A tryptophan closes the chain of our target, an ANTAR domain-containing protein from Methanotrichaceae, sitting in a loop at the edge of a mostly helical site. The binder is a nanobody, numbered sequentially along its chain rather than by an antibody scheme. Every structure and outcome here is a computed prediction, and none comes from an assay.

The target: MKTKEMEKMDEVVREIGTGPLCMNESLLKEVRTTLLEKGYAAAEVMVSQRSGSDEQGEISRALAICQRYKLSSEAAAKVVESLNVIKSGRW

The starting nanobody: EVQLVESGGGLVQAGGSLRLFCAASGFTVSDYVIAWLRQAPGKRREWVALILSDGWPVYADSVKDRFTISRDNAKNTVSLQMNSLKPEDTAIYFCARFSNNSFDLWGQGTQVTVSS

Modelled complex:
Amino acid sequence: MKTKEMEKMDEVVREIGTGPLCMNESLLKEVRTTLLEKGYAAAEVMVSQRSGSDEQGEISRALAICQRYKLSSEAAAKVVESLNVIKSGRW
Amino acid sequence: EVQLVESGGGLVQAGGSLRLFCAASGFTVSDYVIAWLRQAPGKRREWVALILSDGWPVYADSVKDRFTISRDNAKNTVSLQMNSLKPEDTAIYFCARFSNNSFDLWGQGTQVTVSS
């Protein structure tokens, strides 16, 4: 049986996936690691330090969606990991 | 030495169920993201479901609420329970390991055919 947080994670993966998300794999891994180690605020700062690119905006959108669903930073890191796999397009 | 082997495919009527198994050897499934993907004739291969190293499952919209991915760490297997099957689920189903930013290990595939 899925927990309430797991249900939110499913909805978040679907919502992020209906819009653009960059496939900069190294950036997504760095976002995941920062979420796990330092939380949302640190991840947002790290992303904001990239030059104002479509990648920055797309990842900021994904983080905002995770926060809107009130996912823990640990749950958000799992969401980012799953999206990295799904969006890689190397299948 | 490392290997994935799928089993459990077959012919089933629409509305039926089938369970696929993916047996791993040479590595531990819980150390990786393992996915099920499928390829229908004349179509591009698509992901179906994946299970993260910590056991979190994710599903493609087309199979959500009908398919369940699960892992048995003691048997080092990943399985895909497929319920309410439709003719459009007809495909070769592959299990694959995600590592080093790609699917670097694939099984041979198992055919699932859903008749109307």

Each mutant is compared with the parent sequence, meaning the best design so far. Replacements are always in the nanobody.

The first mutant combines L50Y in CDR2 with F98P in CDR3. Neither old residue has known contacts, because the starting design has no reliable pose. It underperforms in silico. It also fails to dock convincingly, leaving no contacts to explain why.

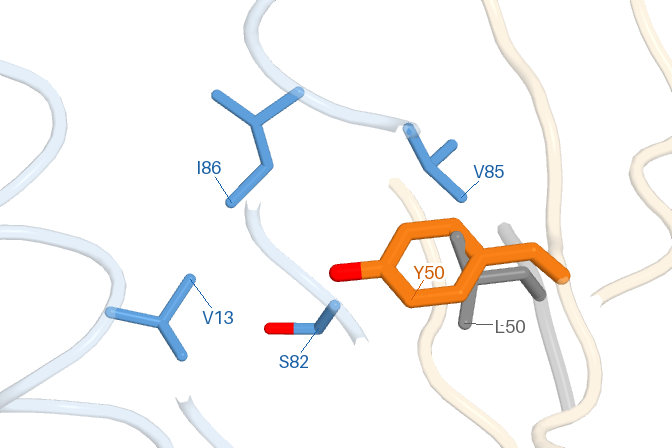
L50Y near target V13, S82, V85 and I86, with the old side chain gray, the new one orange and target residues blue. Throughout, dashed lines are the polar contacts of just the one model drawn; the text goes by what most predictions agree on, which may be fewer bonds.

Next come V33D in CDR1 and W56S in CDR2, again without known partners. Predicted affinity is lower. The pose remains uncertain, and neither replacement can be singled out.

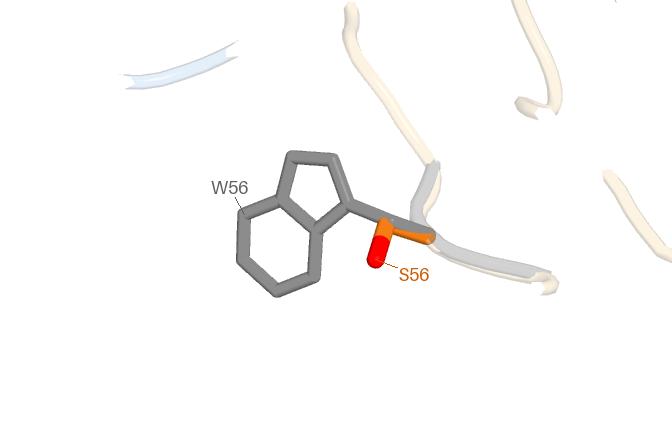
W56S, with the old binder laid onto the new pose and no target residue near enough to draw.

L52H in CDR2 is paired with D104T in CDR3, still on the unplaced starting design. The modelled interface improves greatly, and this becomes the parent sequence. A clear pose emerges, with H52 lying against target K78 and S82 and hydrogen bonding to the K78 backbone and to S82. T104 makes no lasting contact. Histidine offers polar bonds that leucine cannot, though this pair alone cannot assign the credit.

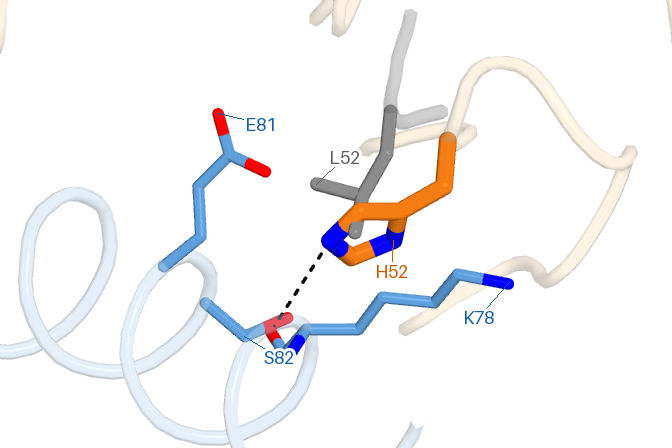
L52H beside target K78, E81 and S82.

D54F replaces a CDR2 aspartate that rests against target K78 and forms a salt bridge with it. The mutant is a much poorer predicted binder. Its pose becomes unreliable, plausibly because phenylalanine cannot pair with the lysine's charge.

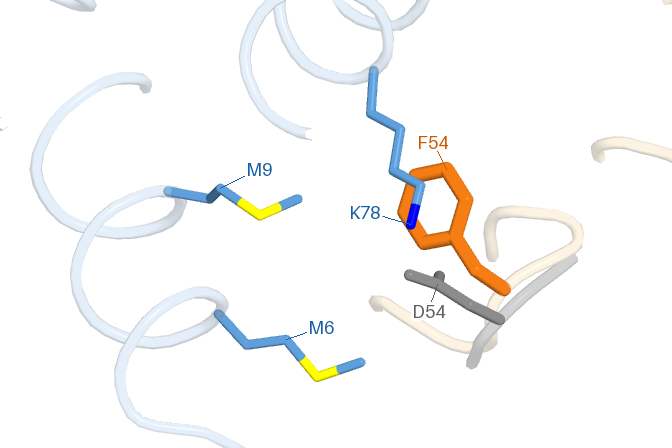
D54F laid onto the earlier design's pose, with target M6, M9 and K78.

F98E changes a ring that packs against target V85. The modelled interface deteriorates. E98 lands beside target E81, the pose shifts, and H52 loses its backbone bond. Trading a hydrophobic contact for two neighboring negative charges is the likely cost.

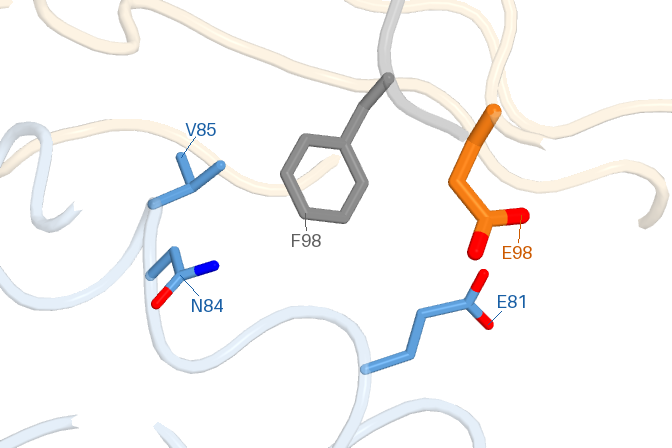
F98E with target E81, N84 and V85.

F98E is then combined with F103Y. Both CDR3 phenylalanines touch target V85, and F103 also reaches W91, the terminal tryptophan. Predicted affinity is far lower. No dependable pose remains, so the added hydroxyl may compound the trouble seen with glutamate alone.

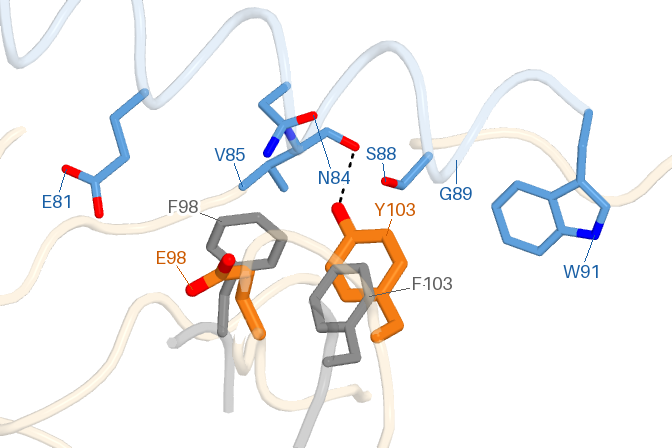
F103Y and F98E with target E81, N84, V85, S88, G89 and W91.

W56N alters a residue that nestles among target M6, M9, V13, K78 and V79 and hydrogen bonds to D10. This mutant underperforms badly in silico. The nanobody loses its defined placement, probably because asparagine is too small and polar to cover that largely hydrophobic patch.

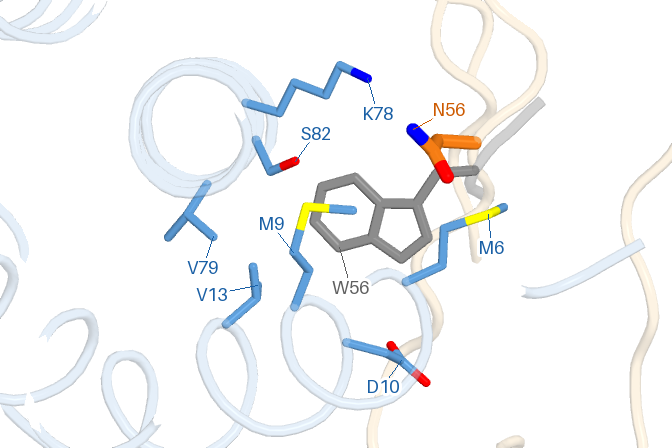
W56N with target M6, M9, D10, V13, K78, V79 and S82.

H52N swaps out the histidine bonded to target S82 and the K78 backbone. The modelled interface deteriorates sharply. N52 only grazes the target, while D54 loses its salt bridge and W56 its bond to D10. Polarity alone seems insufficient without the ring's reach and packing.

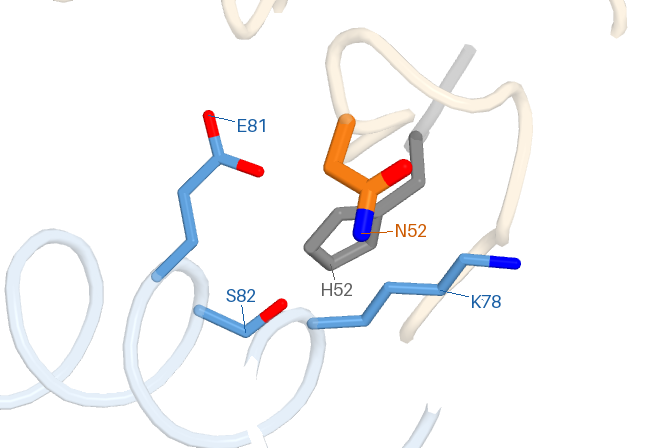
H52N beside target K78, E81 and S82.

S102G trims a CDR3 serine that has no stable contact with the target. The result is a much better predicted binder and the new parent sequence. G102 makes no lasting contact either, but the N100 backbone now bonds to target K29, L50 meets S82, and H52 meets E81. H52's backbone bond and the contacts of framework L37 and W47 with target W91 disappear. Glycine may let the loop settle into a shape that serine disfavors.

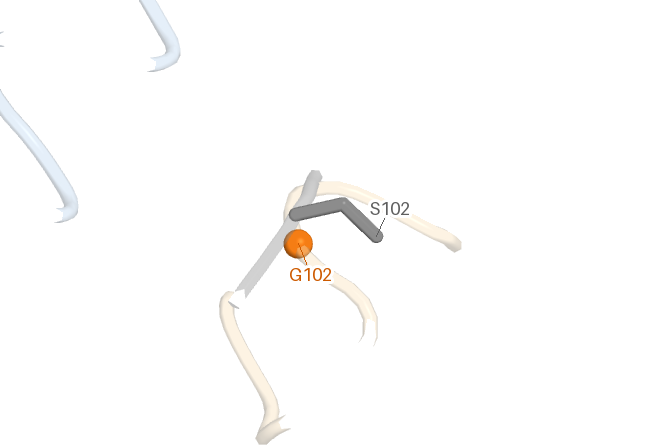
S102G, with no target residue near enough to draw.

F98H replaces the ring that now lies against target N84 and V85. Predicted affinity falls a long way. H98 keeps only V85, and L50, H52 and F103 each lose a contact. As with glutamate, a more polar side chain appears to suit this spot less well.

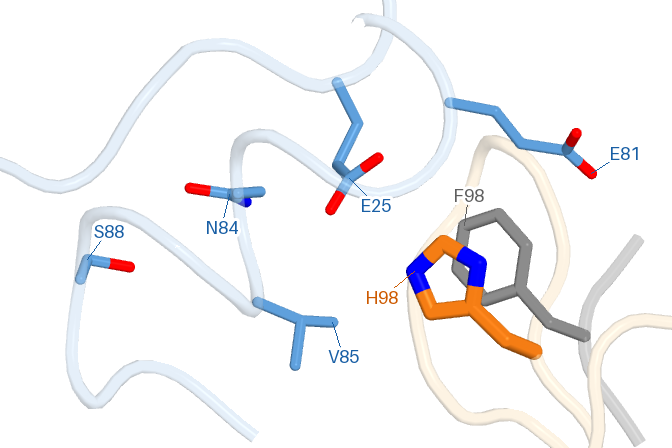
F98H with target E25, E81, N84, V85 and S88.

D54F returns on the current parent sequence, where the aspartate still pairs with target K78. It underperforms by a wide margin in silico. This time a pose survives, with F54 against target M6 and K78, but that packing apparently cannot make up for the salt bridge.

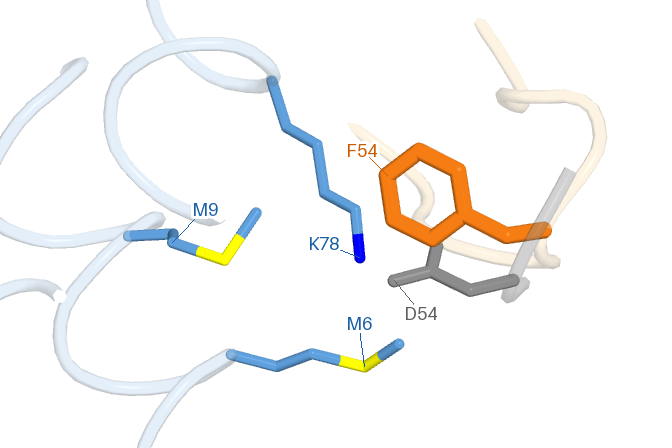
D54F with target M6, M9 and K78.

Another mutant joins D54F to F103N, changing both the partner of target K78 and a ring resting on target V85 and S88. It is a far poorer predicted binder. F54 again meets M6 and K78, N103 holds no steady contact, and N100 loses its bond to K29. D54F is already costly alone, so the share due to F103N is unclear.

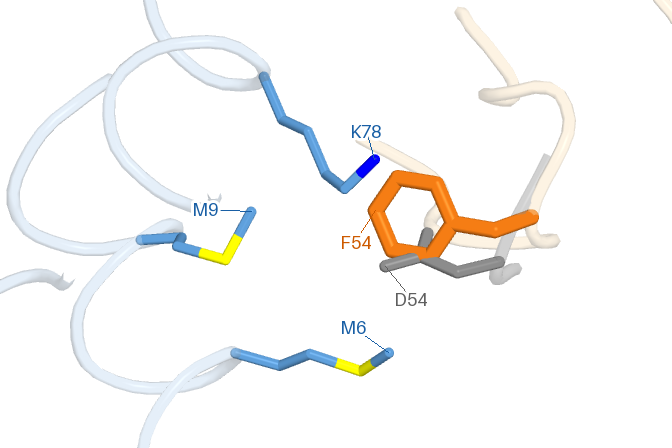
D54F in the double mutant, with target M6, M9 and K78.

P57L changes a CDR2 proline that only brushes target D10. The modelled interface deteriorates markedly. Leucine merely skims target K2 and D10, yet the bonds from H52 to S82 and from N100 to K29 vanish. Proline's rigidity may matter for holding the loop in shape.

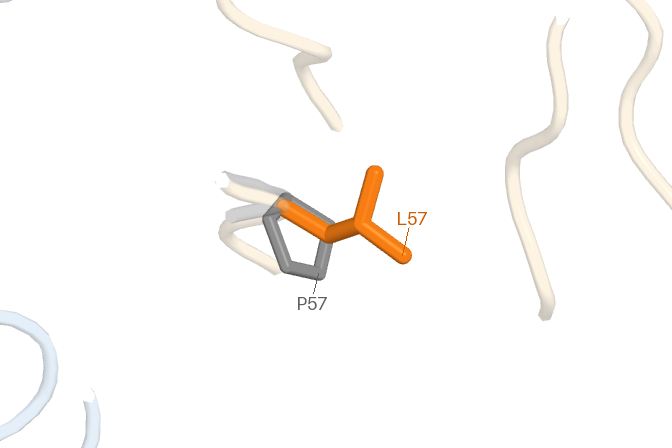
P57L, with no target residue near enough to draw.

H52L restores the original leucine in place of a histidine that touches target K78 and E81 and bonds to S82. Predicted affinity is much lower. The pose is no longer reliable, even with T104 and G102 present, which supports a real role for the histidine's polar ring.

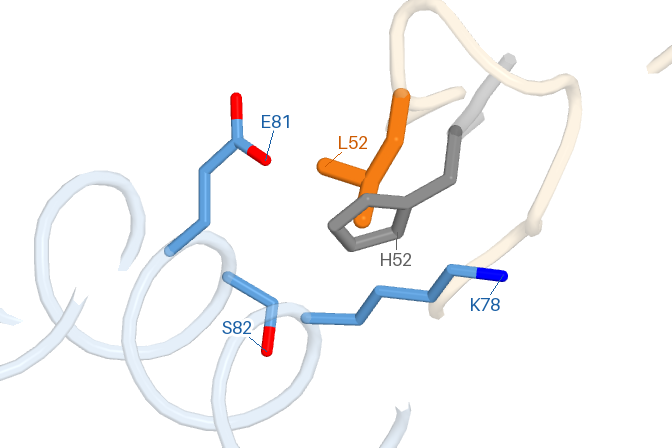
H52L beside target K78, E81 and S82.

F98I and F103W replace the two rings on target V85, which also touch N84 and S88 respectively. In silico, the pair underperforms severely. No convincing pose is found. Both new residues are hydrophobic, so shape may matter too, though their effects cannot be separated.

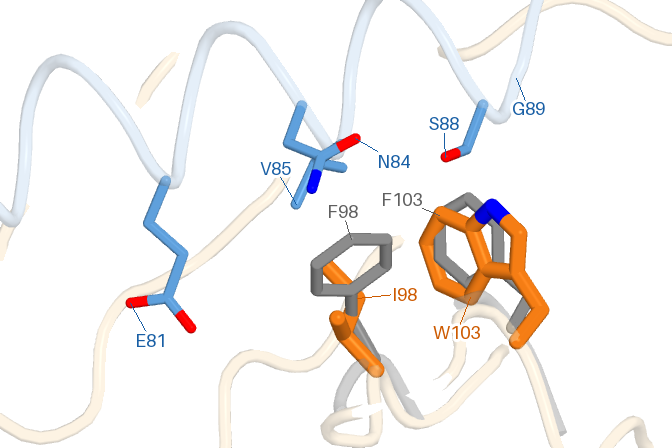
F98I and F103W laid onto the earlier design's pose, with target E81, N84, V85, S88 and G89.

D54N and F98Y make conservative changes to the partner of target K78 and the ring on target N84 and V85. The mutant is a poorer predicted binder. N54 touches M6 and K78 without a salt bridge, while Y98 meets E81 and V85. Either the missing charge or the extra hydroxyl could be responsible.

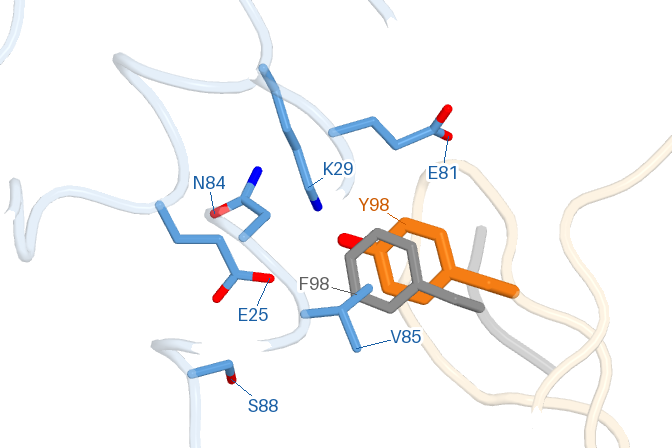
F98Y with target E25, K29, E81, N84, V85 and S88.

H52L with D54S changes the residues bonded to target S82 and K78. Predicted affinity drops steeply. The pose is lost, as with H52L alone, so this says little about serine itself.

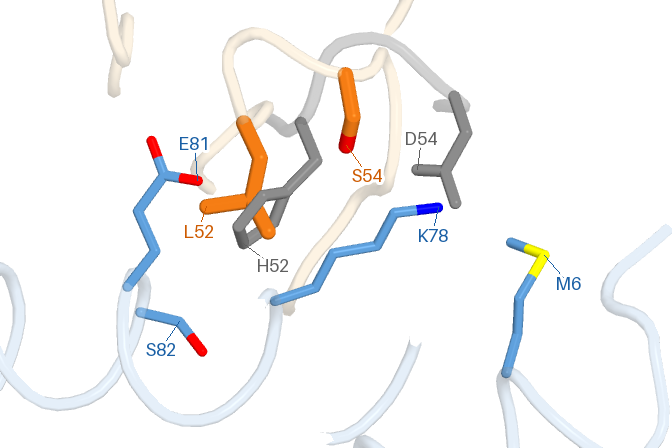
H52L and D54S with target M6, K78, E81 and S82.

L50H replaces a CDR2 leucine lying against target S82 and V85. It outperforms the parent sequence in silico and is carried forward. H50 keeps both contacts, reaches I86 and hydrogen bonds to S82. H52 gives up its own S82 bond and its K78 contact, and bonds to E81. Histidine probably fits because it can satisfy a hydroxyl while packing against hydrophobic neighbors.

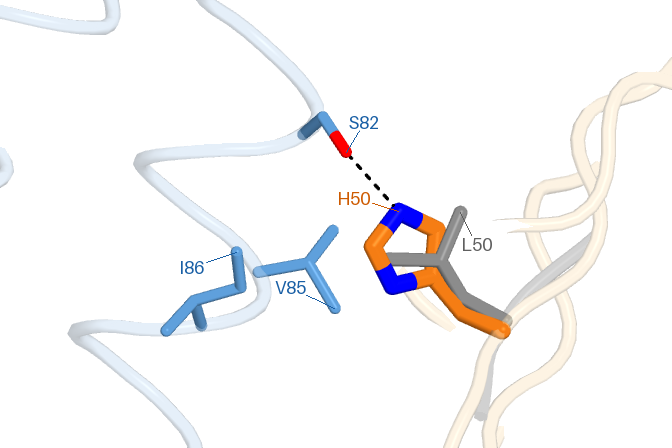
L50H with target S82, V85 and I86.

That mutant is the best design overall. With L50H, L52H, S102G and D104T, it has a confidently modelled interface and is a far better predicted binder than the start.

Its sequence: EVQLVESGGGLVQAGGSLRLFCAASGFTVSDYVIAWLRQAPGKRREWVAHIHSDGWPVYADSVKDRFTISRDNAKNTVSLQMNSLKPEDTAIYFCARFSNNGFTLWGQGTQVTVSS

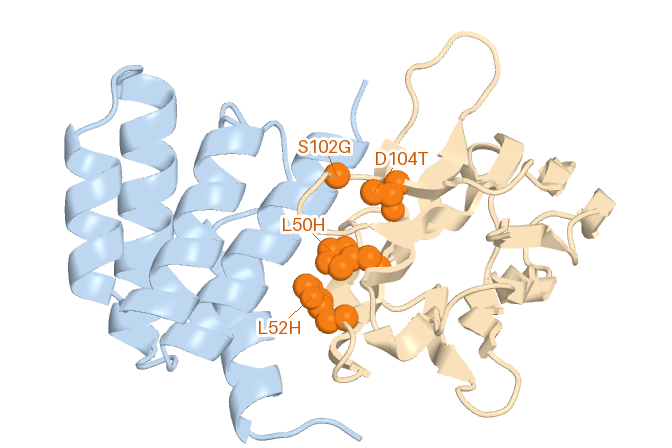
The final complex, with the target pale blue, the binder pale orange and side chains that differ from the start as orange spheres.

Against this target, the predictions favor a CDR2 that combines a hydrophobic anchor with well-placed polar partners. That means tryptophan at 56 for the patch around target M6, M9, V13 and V79, aspartate at 54 for K78, and histidines at 50 and 52 for S82 and E81. Proline at 57 seems to support this arrangement.

In CDR3, they favor phenylalanine at 98 against target V85 and glycine at 102, with N100 and N101 bonding to target K29. F103 covers V85, S88 and G89, though it is never replaced alone. Framework R44 and R45 pack against the target's terminal W91, a contact whose importance is untested.

The models argue against putting an acid or a polar ring at 98, shrinking W56, giving up the charge at 54, or using leucine or asparagine at 52. They also call for care with loop residues that hardly touch the target, since replacing one can reshape contacts across the interface.